Mutating a minibinder against an HxlR family regulator

The target is a DNA-binding transcriptional regulator of the HxlR family, from Streptomycetaceae.

Target sequence: MEEEELCPCRPLLDRLGDRWSALTLSLLGEGPAYFGELERRMSPVSRKVLTQTLRGLERDGLVLRTVEQSPVVRVSYALSELGASLTGPLLAIRRWTDRHQPSVDAARSAYDAARPSPGVTALRERAAAGRATSVA

Starting minibinder, 74 residues: SEEERIAEIARIVLEVARENGKKVTDSSARVLAEAAAEKGLSDEEVRAKLREGFAKAKAKGGLSLLDHLLDELQ

Folding the sequences together gives this model.
């Protein structure tokens, strides 16, 4: 069964959760940009990853690619109307995260404290054994 | 009312964005306005913080303009 049959919105949601896609949309919210500008602003993104990111956003109809012919051939990217409509929702998620991150962190800490880590236990046991028979 | 205050601040956001030659969607302006209204900022405080965010965005790579504006207002 295809993922899209169960939840047709899933591929777009995965796109929005991708850090490079979200950052590209946010930066293009400032206005059109050339590839080199995006590459510099998104360092350390690789050219390959940025190219793949822009292709995916273009395929989803969120970004428009324009070839400018004069005086040299240059490619610029801009948000489509649809892509621009995502800048508010993305910012709202950022605001939610900023407001609630302490609560999320507290919940994660409580969860972690209730579940002993096998690795930490093993390290403590090795440290105790090492003190009594420190030969290595 | 709270809704009227949010609408007033959103208009200021759009105004300051235009002064800086930048586009901000209505939905983004509303998110920024909600943050400012929650903090109880006056019109002058909103304008000052927005202008500071625009200045930081001009000087920095990485973070988007909207990220800088939100950081200033919240």
């Amino acid at each position: 069964m295809e993922e899209e049959e169960l939840c047709p919105c899933r591929p777009l949601l995965d796109r929005l959760g991708d850090r490079w896609s979200a950052l590209t949309l946010s930066l293009l919210g400032e206005g059109p940009a050339y590839f080199g500008e995006l590459e510099r602003r998104m360092s350390p993104v690789s050219r390959k990853v940025l190219t793949q990111t822009l292709r995916g956003l273009e395929r989803d109809g969120l970004v428009l690619r324009t070839v400018e012919q004069s005086p040299v051939v240059r490619v610029s990217y801009a948000l489509s109307e649809l892509g621009a409509s995502l800048t508010g929702p993305l910012l709202a998620i950022r605001r939610w995260t900023d407001r609630h991150q302490p609560s999320v962190d507290a919940a994660r800490s409580a969860y972690d404290a209730a579940r002993p880590s096998p690795g930490v236990t093993a390290l403590r046991e090795r440290a105790a054994a090492g003190r009594a028979t420190s030969v290595a | 009312s709270e809704e009227e205050r949010i609408a007033e601040i959103a208009r200021i956001v759009l105004e300051v964005a235009r002064e800086n030659g930048k586009k901000v969607t209505d939905s983004s302006a509303r998110v920024l306005a909600e943050a400012a209204a929650e903090k109880g900022l006056s019109d002058e405080e909103v304008r000052a913080k927005l202008r500071e965010g625009f200045a930081k965005a001009k000087a920095k790579g990485g973070l988007s303009l909207l990220d800088h504006l939100l950081d200033e207002l919240q």

The site is mostly helical. One target stretch runs from A84 past T87, G88 and L91 to the charged R94, R95, D98 and R99, and another supplies S26, L27 and E30. The binder faces them with helices 2 and 4 and nearby loops.

All structures and binding outcomes here are computed predictions, and none has been measured. Each trial mutates the baseline, meaning the best binder so far.

Trial 1. Q: If I introduce D71Y, does binding go down? A: No, it is predicted to go up. Binder D71, in helix 4, forms a salt bridge with target R94 but sits near the like charge of target D98. Tyrosine makes no steady target contact, so relief of that repulsion may explain the gain, although contacts also shift elsewhere, notably at binder S27. D71Y is kept.

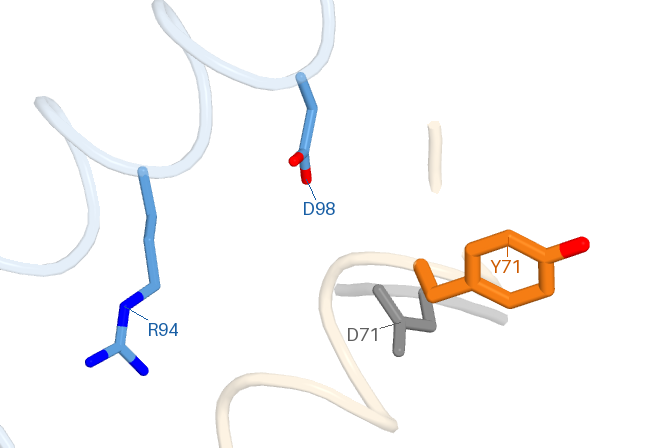
D71Y with target R94 and D98, showing the old side chain in gray, the new in orange and target residues in blue. Throughout, dashed lines are the polar contacts of just the one model drawn; the text goes by what most predictions agree on, which may be fewer bonds.

Trial 2. Q: Suppose the baseline acquires S27D+L66S: which way does binding move? A: Far downward, most likely. Binder S27, in helix 2, hydrogen-bonds to target T87 and the backbone of A84 and G88, while binder L66, in helix 4, rests against target L91. The variant cannot be placed reliably, and either mutation could be responsible.

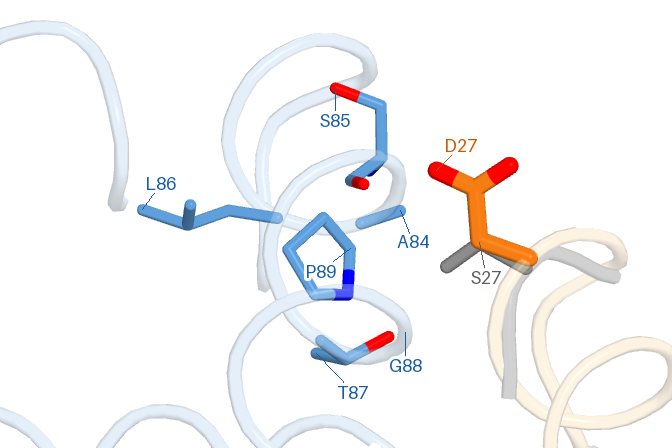
S27D laid onto the earlier pose, with target A84 through P89.

Trial 3. Q: What do you think, does L66W+D67T push affinity up or down? A: Down, and far down in the prediction. No dependable binding arrangement emerges. Tryptophan may be too bulky beside target L91, and threonine cannot reproduce the salt bridge from binder D67 to target R94.

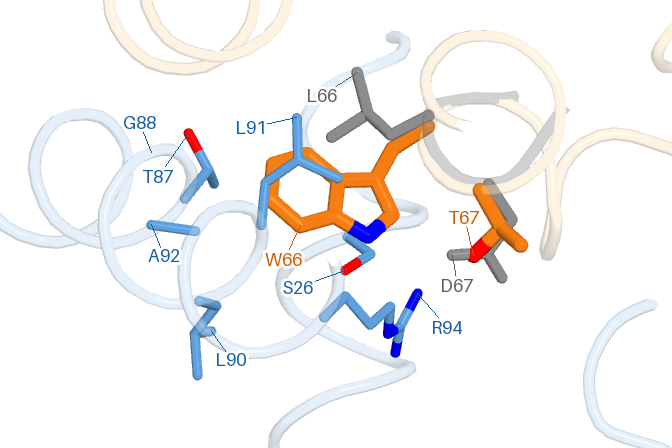
L66W+D67T laid onto the earlier pose, with target residues including S26, L91 and R94.

Trial 4. Q: Is A35L+L66Q worth pursuing? A: Yes, it is predicted to bind better. Binder position 35, in helix 2, lies against target R95 before and after. Glutamine at 66 still touches target L91 and adds hydrogen bonds to target S26 and the T87 backbone. An amide seems suited to this partly polar spot, though neither mutation is tested alone. Both join the baseline.

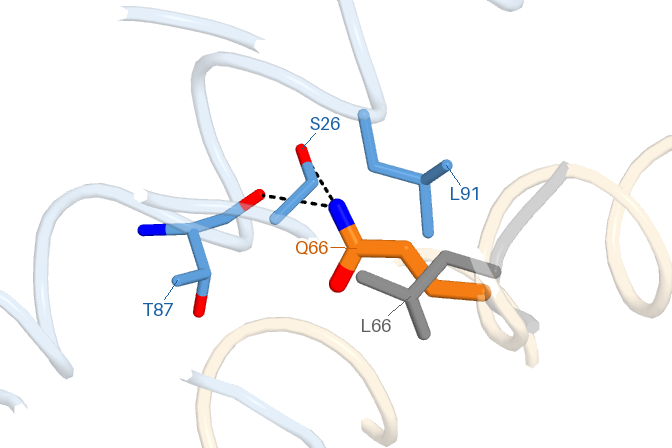
L66Q with target S26, T87 and L91.

Trial 5. Q: In what direction, if any, does K23Q+D67Q move binding? A: Downward, as modelled. Binder loop position 23 touches target E30 with either side chain. Position 67 stays against target R94 but loses its salt bridge, and binder Q66 loses its hydrogen bonds, which casts suspicion on D67Q.

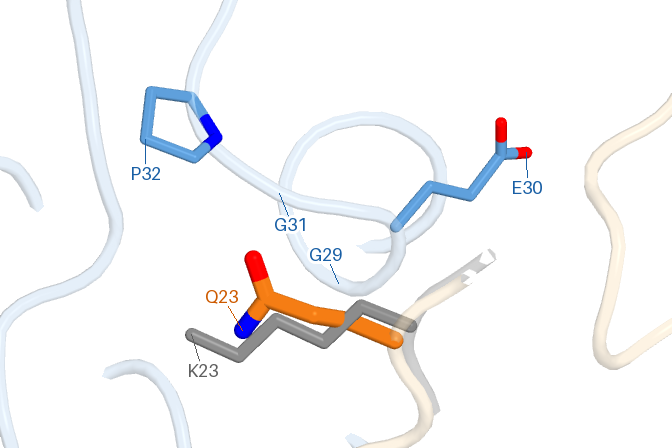
K23Q with target G29 through P32.

Trial 6. Q: Is binding gained or reduced with S27D+S64D? A: Greatly reduced, by prediction. Binder S27 sits against the target backbone at S85 and G88, and binder loop residue S64 against target S26. With two aspartates there is no trustworthy pose. Burying charge in these places may be costly, but the two effects cannot be separated.

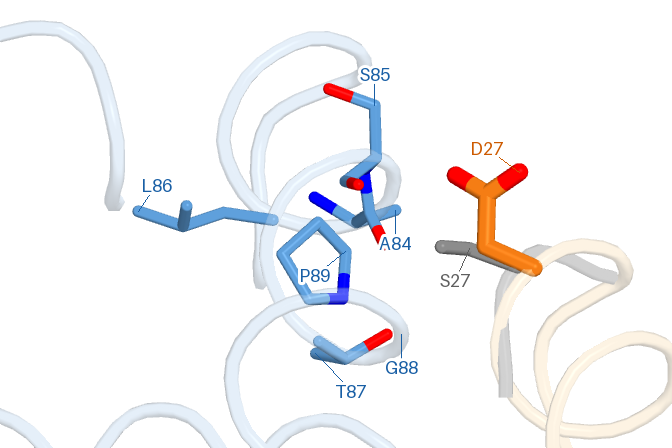
S27D superimposed on the earlier pose, beside target A84 through P89.

Trial 7. Q: If I introduce D67Q alone, does binding go down? A: Yes, predicted binding drops. The salt bridge to target R94 again gives way to simple contact, and binder Q66 again loses its hydrogen bonds. A new backbone bond from binder L63 to target R41 does not compensate. This mutation could therefore account for trial 5, and negative charge seems useful here.

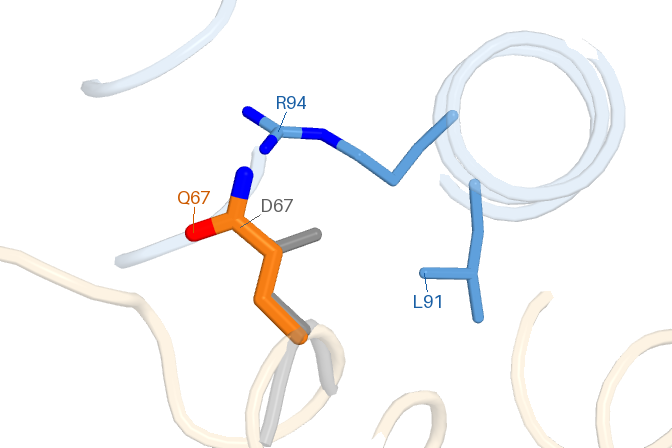
D67Q with target L91 and R94.

Trial 8. Q: Imagine the baseline acquires E38L: where does binding go? A: Downward, most likely. Binder E38, in helix 2, forms salt bridges with target R95 and R99, whereas leucine only grazes R95. A hydrophobic side chain appears to be a poor substitute for a carboxylate facing these arginines.

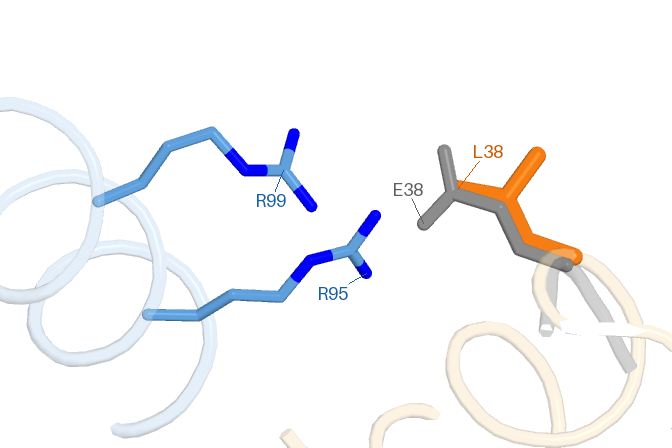
E38L with target R95 and R99.

Trial 9. Q: Would you say K23M+L32G pushes affinity up or down? A: Sharply down, as computed. The variant finds no convincing placement. Glycine removes the binder side chain that meets target L91 and may loosen helix 2, while methionine removes a positive charge near target E30. Either could contribute.

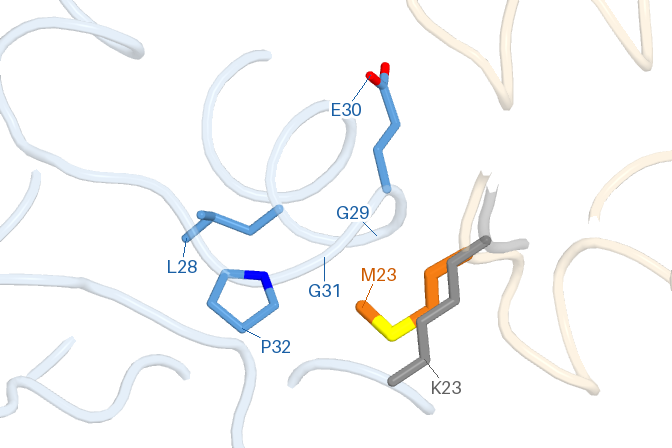
K23M laid onto the earlier pose, with target L28 through P32.

Trial 10. Q: Is E38P worth pursuing for binding? A: No, it is predicted to bind far worse. The salt bridges to target R95 and R99 vanish, and binder Q66, L70 and Q74 also lose contacts. Proline lacks the backbone hydrogen that a helix needs, so distortion of helix 2 may explain why it costs more than leucine.

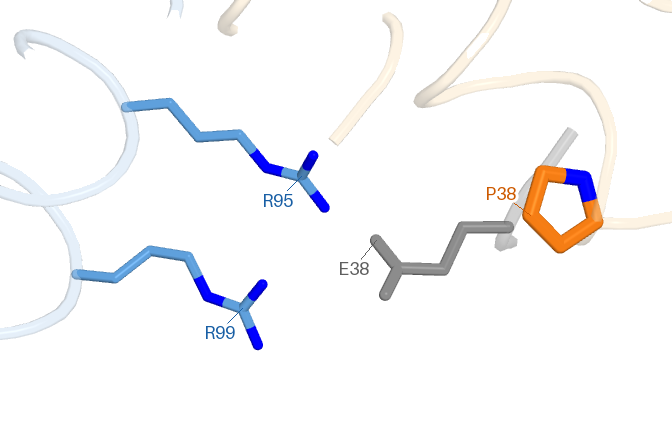
E38P with target R95 and R99.

Trial 11. Q: Which way, if any, does S27D+Q66A move binding? A: Steeply downward in the prediction, with no reliable pose. Alanine cannot make glutamine's hydrogen bonds to target S26 and T87. S27D has now appeared in three large losses, which is suggestive, but always with a second mutation.

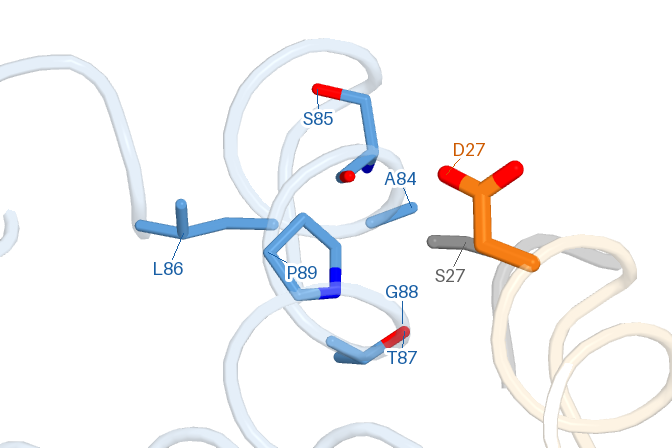
S27D with target A84 through P89.

Trial 12. Q: Is binding gained or reduced with E34D? A: Neither; predicted binding is about the same. Binder E34, in helix 2, only brushes target R95, and aspartate forms a salt bridge with it. The contacts do not explain why this brings no benefit. The baseline retains E34.

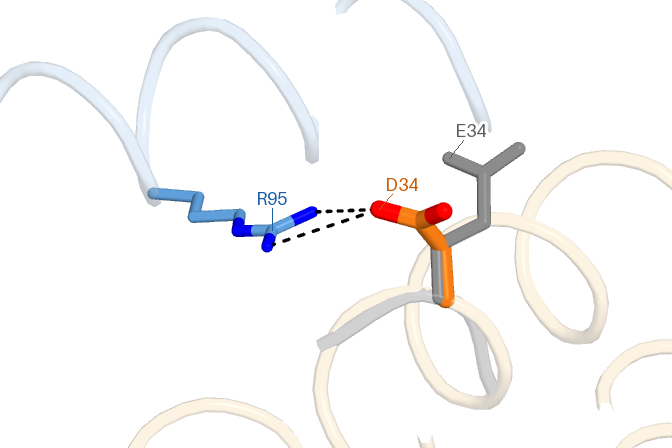
E34D with target R95.

Trial 13. Q: So if I introduce S27L, does binding go down? A: Yes, modelled binding drops a long way. Leucine cannot replace serine's hydrogen bonds to the target backbone at S85 and G88, and the binder's placement becomes uncertain. Together with the aspartate variants, this suggests that the position needs a small hydrogen-bond donor.

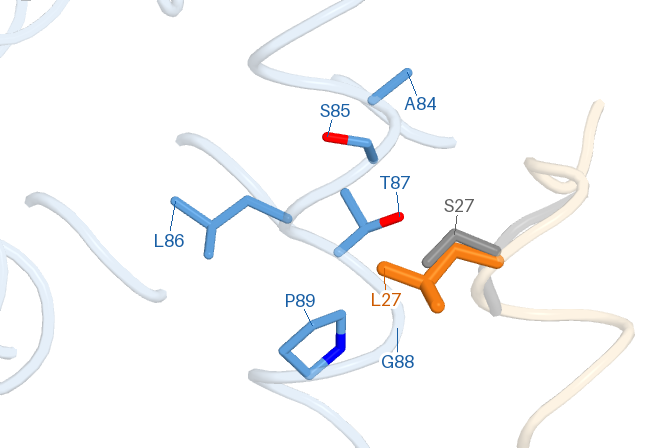
S27L laid onto the earlier pose, with target A84 through P89.

Trial 14. Q: If the baseline acquires E38D, which way does binding move? A: Downward, most likely. Aspartate preserves the charge and the salt bridge to target R95 but loses the one to target R99. It is one carbon shorter than glutamate, so reach appears to matter as well as charge.

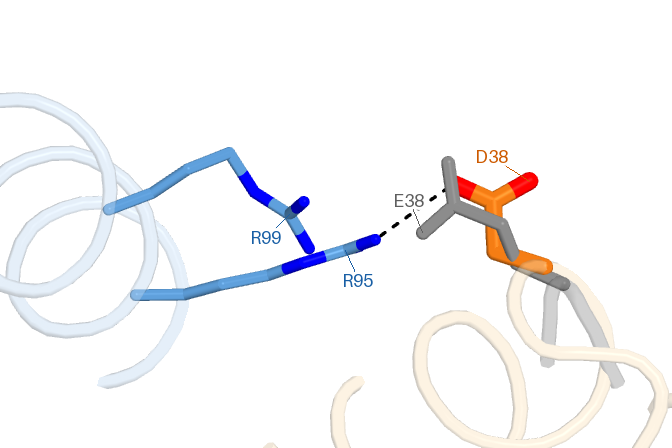
E38D with target R95 and R99.

Trial 15. Q: What is your view, does K23Q+L35T push affinity up or down? A: Up, by prediction. Binder Q23 stays against target E30. Threonine at 35 keeps contact with target R95 and adds a hydrogen bond to it. That arginine also gains a bond to the binder's V31 backbone and switches its salt bridge from binder E38 to E34. These polar surroundings plausibly help, though threonine's share is not isolated. Both mutations are kept.

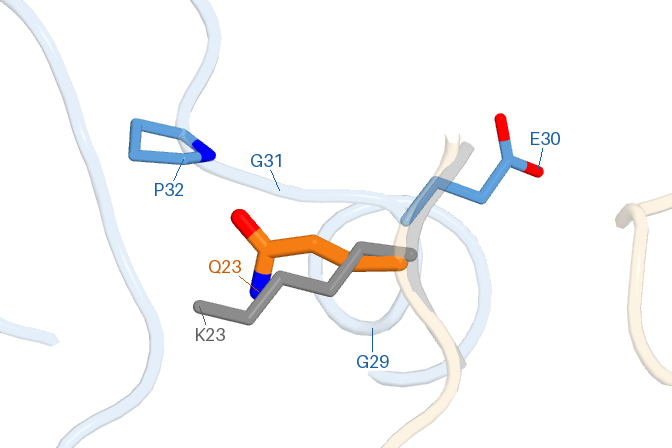
K23Q beside target G29, E30, G31 and P32.

Trial 16. Q: Is the V31A+T35V variant worth pursuing? A: No, it is expected to bind far worse. Alanine at binder position 31 loses touch with target A92, and valine at 35 resembles threonine in shape but lacks its hydroxyl. Target R95 loses its hydrogen bonds to both positions and returns from binder E34 to E38. Poorer packing and lost polar contacts may both count.

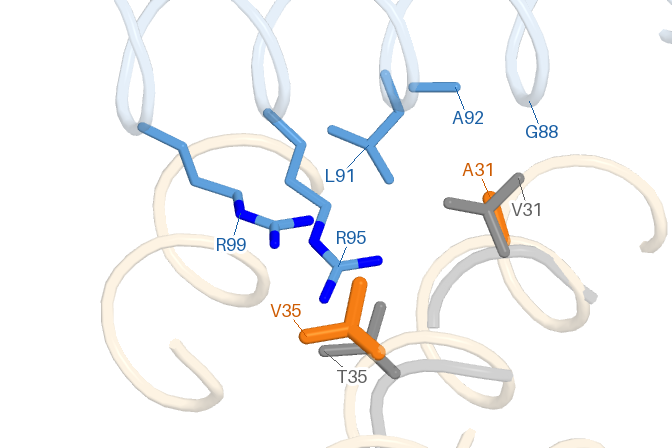
V31A+T35V with target G88, L91, A92, R95 and R99.

Trial 17. Q: In what direction, if any, does V24Y+G62S move binding? A: Far downward, as computed. Both original binder loop residues scarcely meet the target. Tyrosine now leans on target E30, while serine makes no lasting contact. Nearby, binder K22 pairs with target E30 but approaches the like charge of target R41, and binder S28 loses its hydrogen bond to target T87. Altered shape in either loop may be the cause.

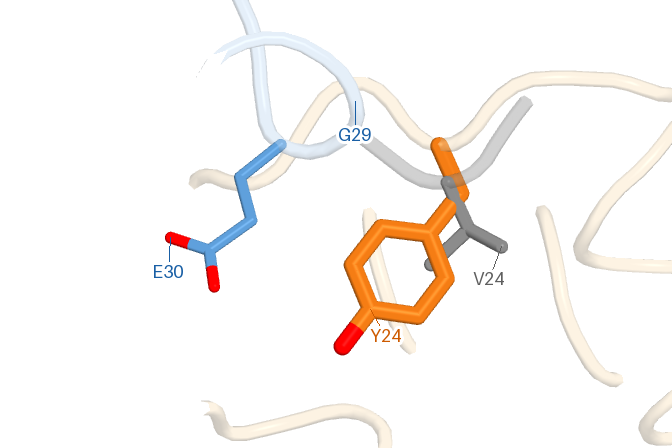
V24Y with target G29 and E30.

The best design is the baseline from trial 15, carrying K23Q+A35T+L66Q+D71Y relative to the start. It is predicted to bind far better than the starting design, with a confidently modelled interface.

Final sequence: SEEERIAEIARIVLEVARENGKQVTDSSARVLAETAAEKGLSDEEVRAKLREGFAKAKAKGGLSLQDHLLYELQ

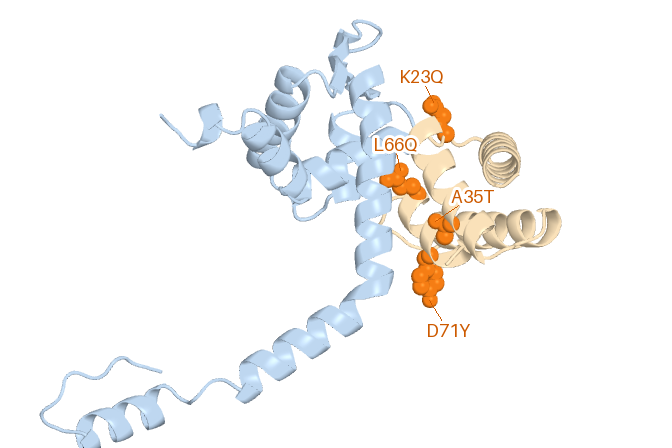
The final complex, with the target pale blue, the binder pale orange and side chains that differ from the start as orange spheres.

What does this target want from a binder? The predictions favor a hydrophobic center, with binder V31, L32 and L70 around target L91, bordered by hydrogen bonds. Small hydroxyl side chains suit that border: binder S27 meets the target backbone at S85 and G88, and binder T25 and S28 meet target T87. Binder Q66 combines packing with bonds to target S26 and T87, and binder T35 does the same at target R95, though each arrives with a second mutation.

Along the charged stretch, the predictions favor an acid at binder 67 for target R94, glutamate's reach at binder 38 for target R99, and an uncharged residue at binder 71 near target D98. They disfavor leucine and probably aspartate at binder 27, and proline in helix 2. On the less direct evidence of paired mutations, they also disfavor shrinking binder V31 or L32 and enlarging the binder's loop residues V24 and G62.